A loop proline, preceded by a phenylalanine and followed by another proline, stood out at this site on the fibronectin type-III domain of human receptor-type tyrosine-protein phosphatase beta. The starting design, an 86-residue helical minibinder, gathered side chains around its ring.

Target sequence: PEPVKDLTLRNRSTEDLHVTWSGANGDVDQYEIQLLFNDMKVFPPFHLVNTATEYRFTSLTPGRQYKILVLTISGDVQQSAFIEGFTV

Starting binder: SQRERALAKVKAAVARDPEAKELVRQLGQVARALKAATSLADKVRYRQEYIRLAQRFVDRLFEVSGLSEEEIKQGAEALSEMILSQ

Co-folded model of the target and the binder:
């Protein structure tokens, strides 16, 4: 599979980060959203339907940098795109 | 392994800090709620609550545990994985 296109940070606040994307080319079974801080994967991933084009994180910590991964999943294979976001 | 040793050190730090103990208890409670959730709204809500609590937990470890950055990273990841897999 291919990564999502145009992964973009649309809005940010003290506790929220909102990202959008254009759907990946090719067959997509689902997307998986991952959030990391300090390169730690301490959060549960979230699976989204293959038509999803956005996700909004809430309850984040102000003034913190995060990495947001959007994985495209097709069968047993996957591809990712990522963006960094920073709360205010 | 290094990850297992880091997990053991994080568990020991939690055992000696009442605030960290409470955060781990709450993480477990939310993880069970997330696993049991059937609606999209509940899954989103419990995921966001876990995110909030996990950040507070990691911050508390940095504040009081005396562990190195690497020990906290590996140990907290291992502990969170255990909690979420219950």
């Amino acid at each position: 599979p291919e990564p999502v296109k145009d992964l973009t940070l649309r809005n940010r606040s003290t506790e929220d980060l909102h990202v959008t994307w254009s759907g990946a080319n090719g067959d997509v079974d689902q997307y998986e959203i991952q959030l990391l801080f300090n390169d730690m994967k301490v959060f549960p991933p979230f699976h989204l339907v293959n038509t999803a084009t956005e996700y909004r994180f809430t309850s984040l910590t102000p003034g913190r940098q995060y990495k947001i991964l959007v994985l495209t999943i097709s069968g047993d294979v996957q591809q990712s795109a990522f963006i960094e976001g920073f709360t205010v | 392994s290094q990850r297992e040793r880091a997990l053991a050190k994080v568990k020991a730090a939690v055992a000696r800090d009442p605030e960290a103990k409470e955060l781990v208890r709450q993480l477990g409670q939310v993880a069970r709620a997330l696993k049991a959730a059937t609606s999209l709204a509940d899954k989103v809500r419990y995921r966001q609550e876990y995110i909030r609590l996990a950040q507070r937990f990691v911050d508390r470890l940095f504040e009081v545990s005396g562990l190195s950055e690497e020990e906290i990273k590996q140990g907290a990841e291992a502990l969170s994985e255990m909690i979420l897999s219950q």

Every structure and binding outcome described here was computed, not measured. Each trial edited the incumbent, meaning the best design up to that point.

## Trial 1: Gln48 and Tyr50

Gln48→His and Tyr50→Met changed binder helix 3. The glutamine had hydrogen-bonded to the backbone of target Thr58, and the tyrosine had rested against the loop proline, target Pro44.

The pair was predicted to be tolerated, without displacing the incumbent. His48 hydrogen-bonded to Thr58 and Met50 still met Pro44, so both plausibly filled their predecessors' roles.

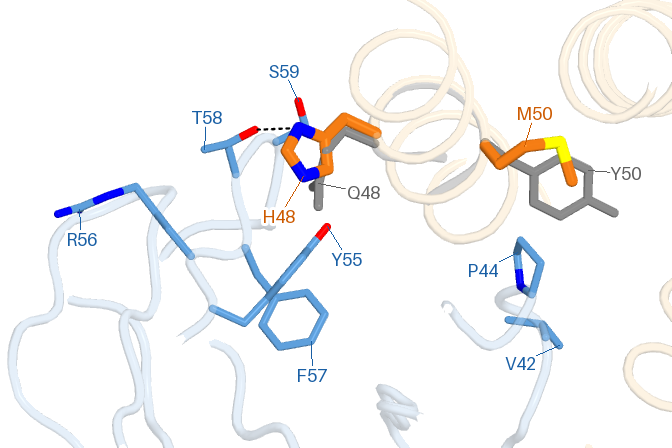
Gln48→His and Tyr50→Met near target Thr58 and Pro44, with old side chains in gray, new ones in orange and target residues in blue. Only one of the repeated predictions is pictured each time, with dashes for its possible hydrogen bonds; a bond that most other predictions lack is treated as absent in the text.

## Trial 2: Arg52

Arg52→Lys replaced a helix 3 residue that only grazed target Ser59.

Predicted affinity was essentially unchanged, and the edit was not kept. Lysine brushed Ser59 just as lightly, suggesting that either positive side chain suited this peripheral position.

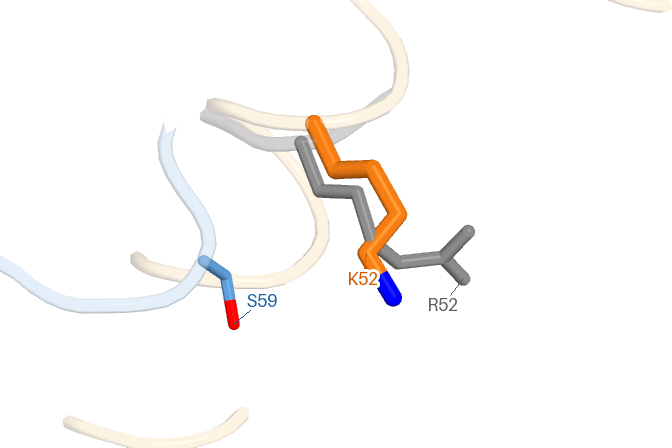
Arg52→Lys beside target Ser59.

## Trial 3: Leu40 and Glu77

Leu40→Asn in helix 3 accompanied Glu77→Trp in helix 4. The leucine had leaned on target Phe46, while the glutamate had touched target Met40 and hydrogen-bonded to the backbone of Lys41.

Predicted affinity decreased sharply, and the incumbent stayed. No reliable bound arrangement emerged. Losing a hydrophobic contact or crowding the target loop with tryptophan could each have been responsible.

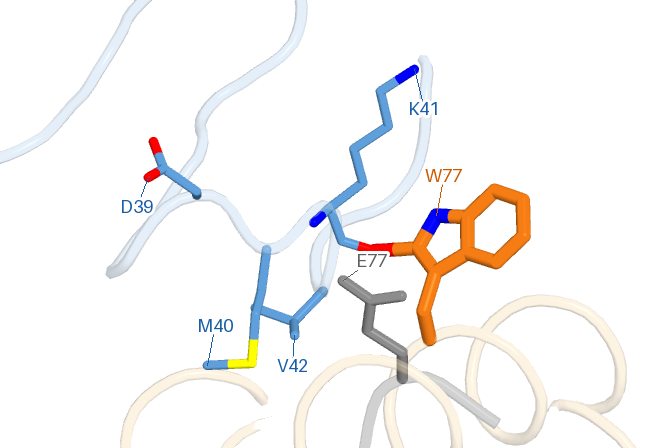
Glu77→Trp near target Met40 and Lys41.

## Trial 4: Val58, Phe62 and Glu77

This trial combined Val58→Leu, Phe62→Leu and Glu77→Ala. In helix 3, Val58 had nestled against target Phe37 and Met40, and Phe62 had skimmed target Asn38 and Met40. Glu77 had held the same loop at Met40 and Lys41.

The combination was predicted to be severely damaging and was dropped. The binder could not be placed with confidence. Alanine cannot make glutamate's side-chain hydrogen bond, and the leucines may have altered packing, but no edit was isolated.

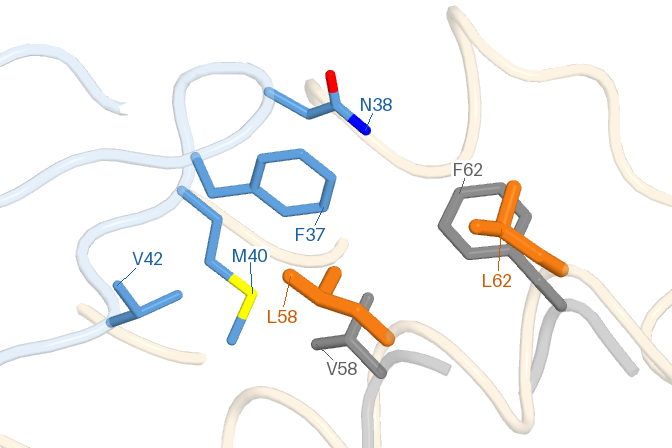
Val58→Leu and Phe62→Leu near target Phe37, Asn38 and Met40.

## Trial 5: Arg52 and Val58

Arg52→Ser shortened the side chain near target Ser59, and Val58→Trp enlarged the one against target Phe37 and Met40.

A large decrease in predicted affinity ruled the pair out, and the binding geometry was uncertain. Tryptophan may have been too bulky for the valine's space, although the serine could also have contributed.

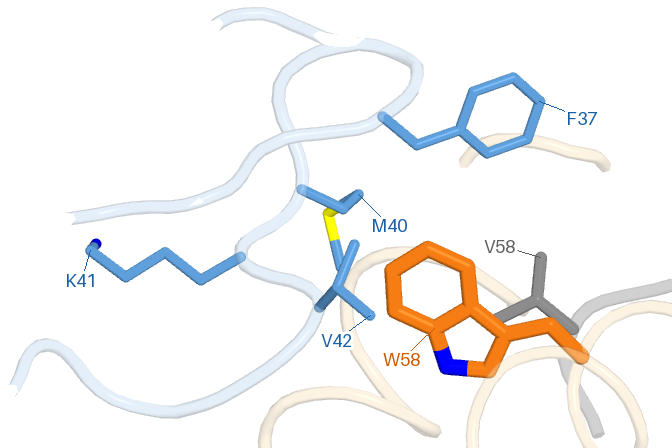
Val58→Trp near target Phe37 and Met40.

## Trial 6: Lys73

Lys73→Phe altered helix 4, where lysine had lain along target Asn38 and Met40 and hydrogen-bonded to the Asn38 backbone.

On its own, this edit was predicted to be highly damaging, and lysine was retained. No trustworthy complex was obtained. Lysine offers a flexible chain ending in a hydrogen-bond donor, which a rigid, nonpolar ring probably could not replace beside exposed backbone.

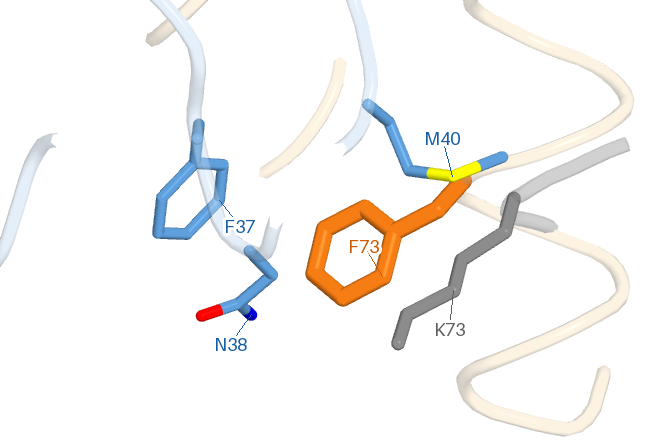
Lys73→Phe near target Asn38 and Met40.

## Trial 7: Val58, Lys73 and Ser80

Val58→Leu, Lys73→Gln and Ser80→Tyr all faced one target loop. There the valine had touched Phe37 and Met40, the lysine had engaged Asn38 and Met40, and the helix 4 serine had hydrogen-bonded to the Val42 backbone.

Predicted affinity decreased steeply, leaving the incumbent in place. The model was too uncertain to show new contacts. Added bulk and disrupted backbone hydrogen bonds were both plausible causes.

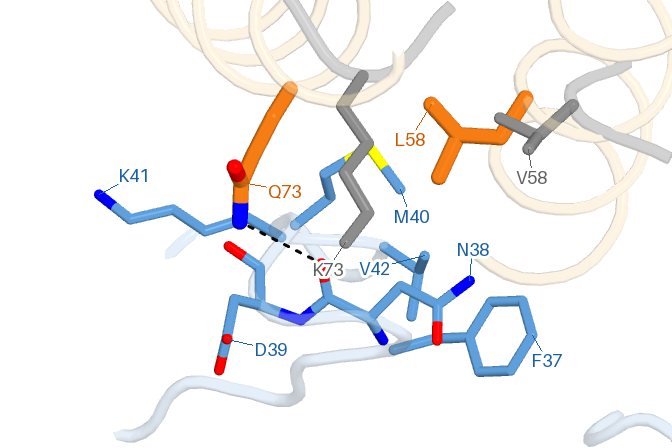
Lys73→Gln and Val58→Leu near target Phe37, Asn38 and Met40.

## Trial 8: Gln55

Gln55→Asp changed a central helix 3 residue. Glutamine had fitted among target Phe37, Phe43 and Tyr66 while hydrogen-bonding to Thr61, Arg64 and Tyr66.

The edit was predicted to be strongly damaging and was discarded. Aspartate formed a salt bridge with Arg64 and still bonded to Thr61 and Tyr66, but its aromatic packing was confined to Phe43. Binder Val58 also lost contact with target Phe37. The new charge pair apparently could not repay the lost packing and the cost of stripping water from a carboxylate.

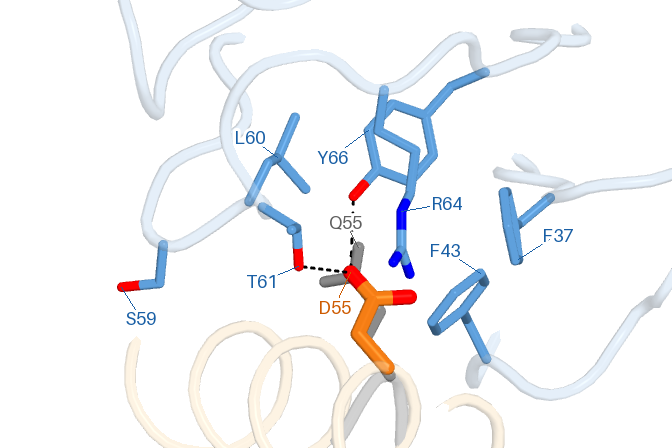
Gln55→Asp among target Phe37, Phe43, Thr61, Arg64 and Tyr66.

## Trial 9: Val44 and Leu84

Val44→Ile in helix 3 came with Leu84→Gln in helix 4. The old side chains had touched target Phe46 and Pro44, respectively.

Predicted affinity held roughly steady, so the incumbent remained. Each replacement kept the same partner. Isoleucine preserved valine's hydrophobic character, and glutamine's methylene groups may have sufficed against the proline.

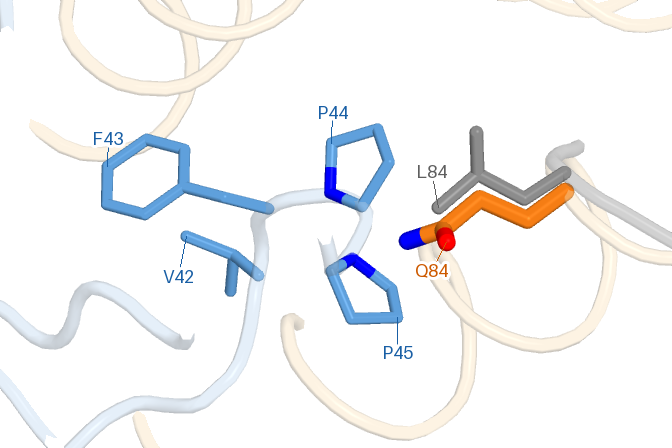
Leu84→Gln near target Pro44.

## Trial 10: Ile51, Asp59 and Glu77

The edits were Ile51→Leu, Asp59→Gln and Glu77→Met. From helix 3, Ile51 had pressed against target Leu35 and Phe43, and Asp59 had formed a salt bridge with target Arg64. Glu77 had bonded to the target's Lys41 backbone.

Together they greatly decreased predicted affinity and were not adopted. With no dependable placement of the binder, the cause remained open: the edits removed two negative charges and reshaped a central hydrophobic side chain.

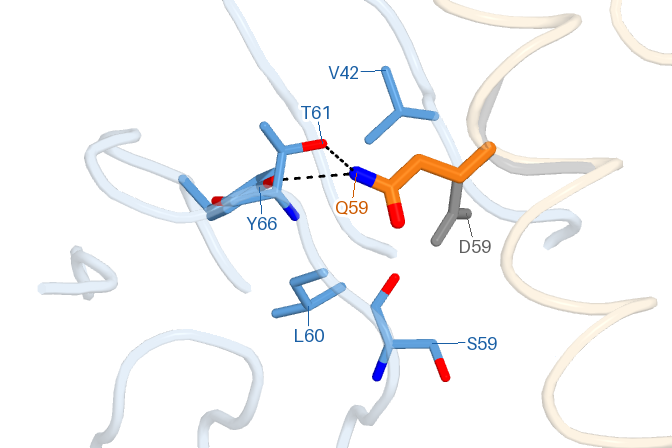
Asp59→Gln, with the old binder laid onto the new pose and target Ser59, Thr61 and Tyr66 drawn.

## Trial 11: Val14 and Gln48

Val14→Ile lay in helix 1, where valine had made no consistent target contact. Gln48→Asn shortened the amide side chain that had reached the backbone of target Thr58.

Predicted affinity increased, and both edits entered the new incumbent. Asn48 hydrogen-bonded to Thr58 and touched target Ser59, while binder Gln55 lost its bond to target Arg64. Ile14 still had no regular target partner. A better fit of the shorter amide or improved packing within the binder might have helped, but the contacts did not settle which.

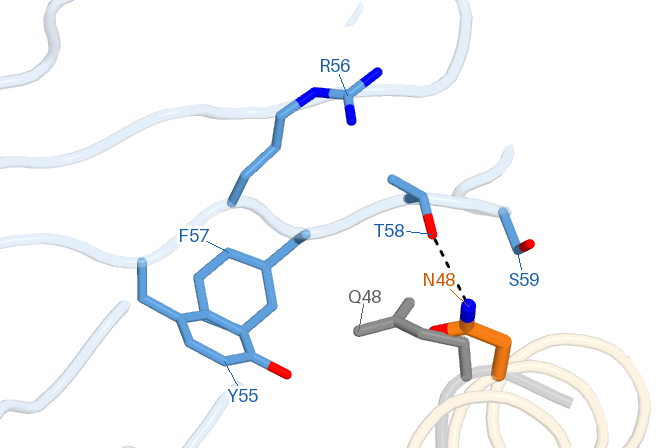
Gln48→Asn near target Thr58 and Ser59.

## Trial 12: Arg47

Arg47→His replaced a helix 3 arginine that, in the incumbent's model, touched only target Phe46.

This edit was predicted to be highly advantageous and was carried forward. His47 sat against target Pro44, Phe46 and Tyr55, hydrogen-bonding to Tyr55 and the Pro44 backbone. Binder Leu40, Lys43 and Val44 also gained contact with Phe46, though Asn48 left target Ser59. A compact ring able to donate and accept hydrogen bonds probably matched this aromatic, partly polar niche better than a long, mobile arginine.

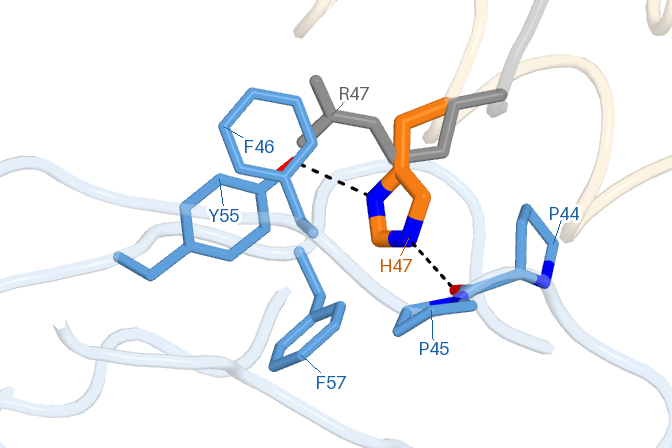
Arg47→His among target Pro44, Phe46 and Tyr55.

## Trial 13: Tyr46 and Ser80

Tyr46→Leu changed a helix 3 residue with no persistent target contact. Ser80→Ala removed the hydroxyl that had bonded to the backbone of target Val42.

The pair was predicted to be tolerated, and the incumbent stood. Ala80 still touched Val42 without the hydrogen bond, suggesting that this bond was dispensable here.

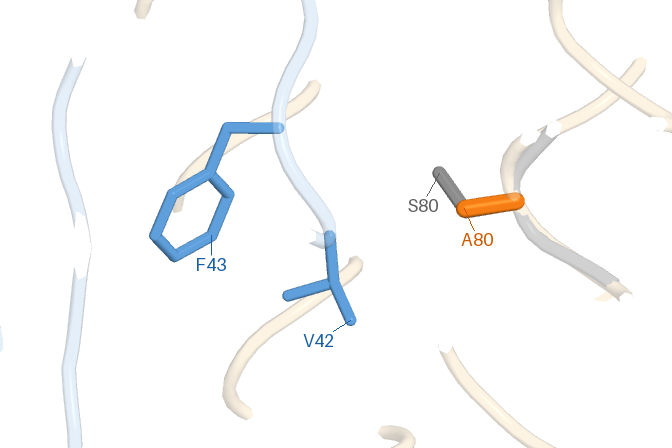
Ser80→Ala beside target Val42 and Phe43.

## Trial 14: Leu40, Val44 and Leu84

Leu40→Phe and Val44→His replaced binder residues resting on target Phe46, while Leu84→Gln revisited the contact with target Pro44.

Predicted affinity increased slightly, and all three edits were kept. Phe40 and His44 both met Phe46, and His44 also reached target Tyr55 and hydrogen-bonded to the Arg56 backbone. Gln84 stayed on Pro44. The added ring contacts and hydrogen bond offered a plausible explanation, though no single edit could be credited.

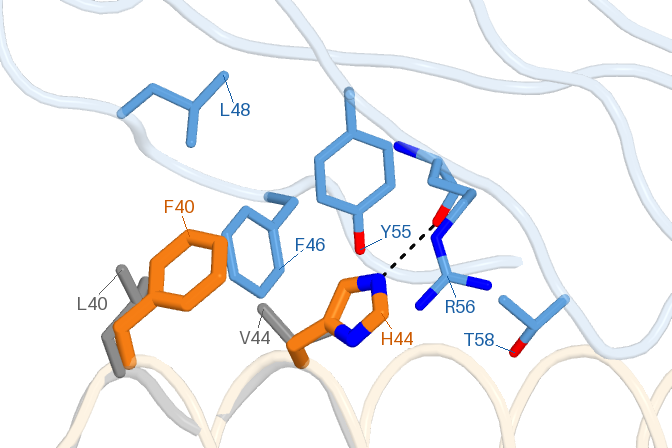
Val44→His and Leu40→Phe near target Phe46, Tyr55 and Arg56.

## What the target wanted

The best design came from trial 14. It carried Val14→Ile, Leu40→Phe, Val44→His, Arg47→His, Gln48→Asn and Leu84→Gln, and its predicted affinity was far above that of the start.

Final binder: SQRERALAKVKAAIARDPEAKELVRQLGQVARALKAATSFADKHRYHNEYIRLAQRFVDRLFEVSGLSEEEIKQGAEALSEMIQSQ

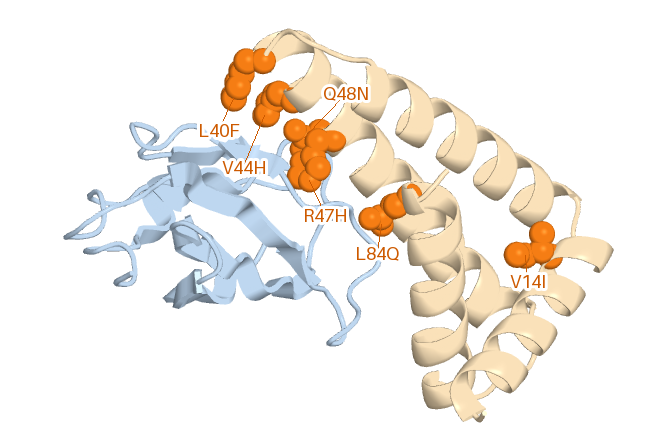
The final complex, with the target in pale blue, the binder in pale orange and side chains that differ from the start as orange spheres.

The predictions favored an interface carried by binder helix 3. Histidine at position 47, combining ring packing with hydrogen bonds, was the clearest gain. Position 55 preferred glutamine to the shorter, charged aspartate. Around these, the best model placed hydrophobic Ile51 and Val58 against the target's Phe43 and Phe37, rings at 40 and 44 against target Phe46, a small amide at 48 beside target Thr58, and Asp59 opposite target Arg64. The individual worth of these supporting residues was not isolated.

In helix 4, the predictions favored lysine over phenylalanine at 73, while accepting serine or alanine at 80 and leucine or glutamine at 84. They also argued against enlarging Val58 or replacing Glu77: every such variant fared far worse, although each carried other edits too.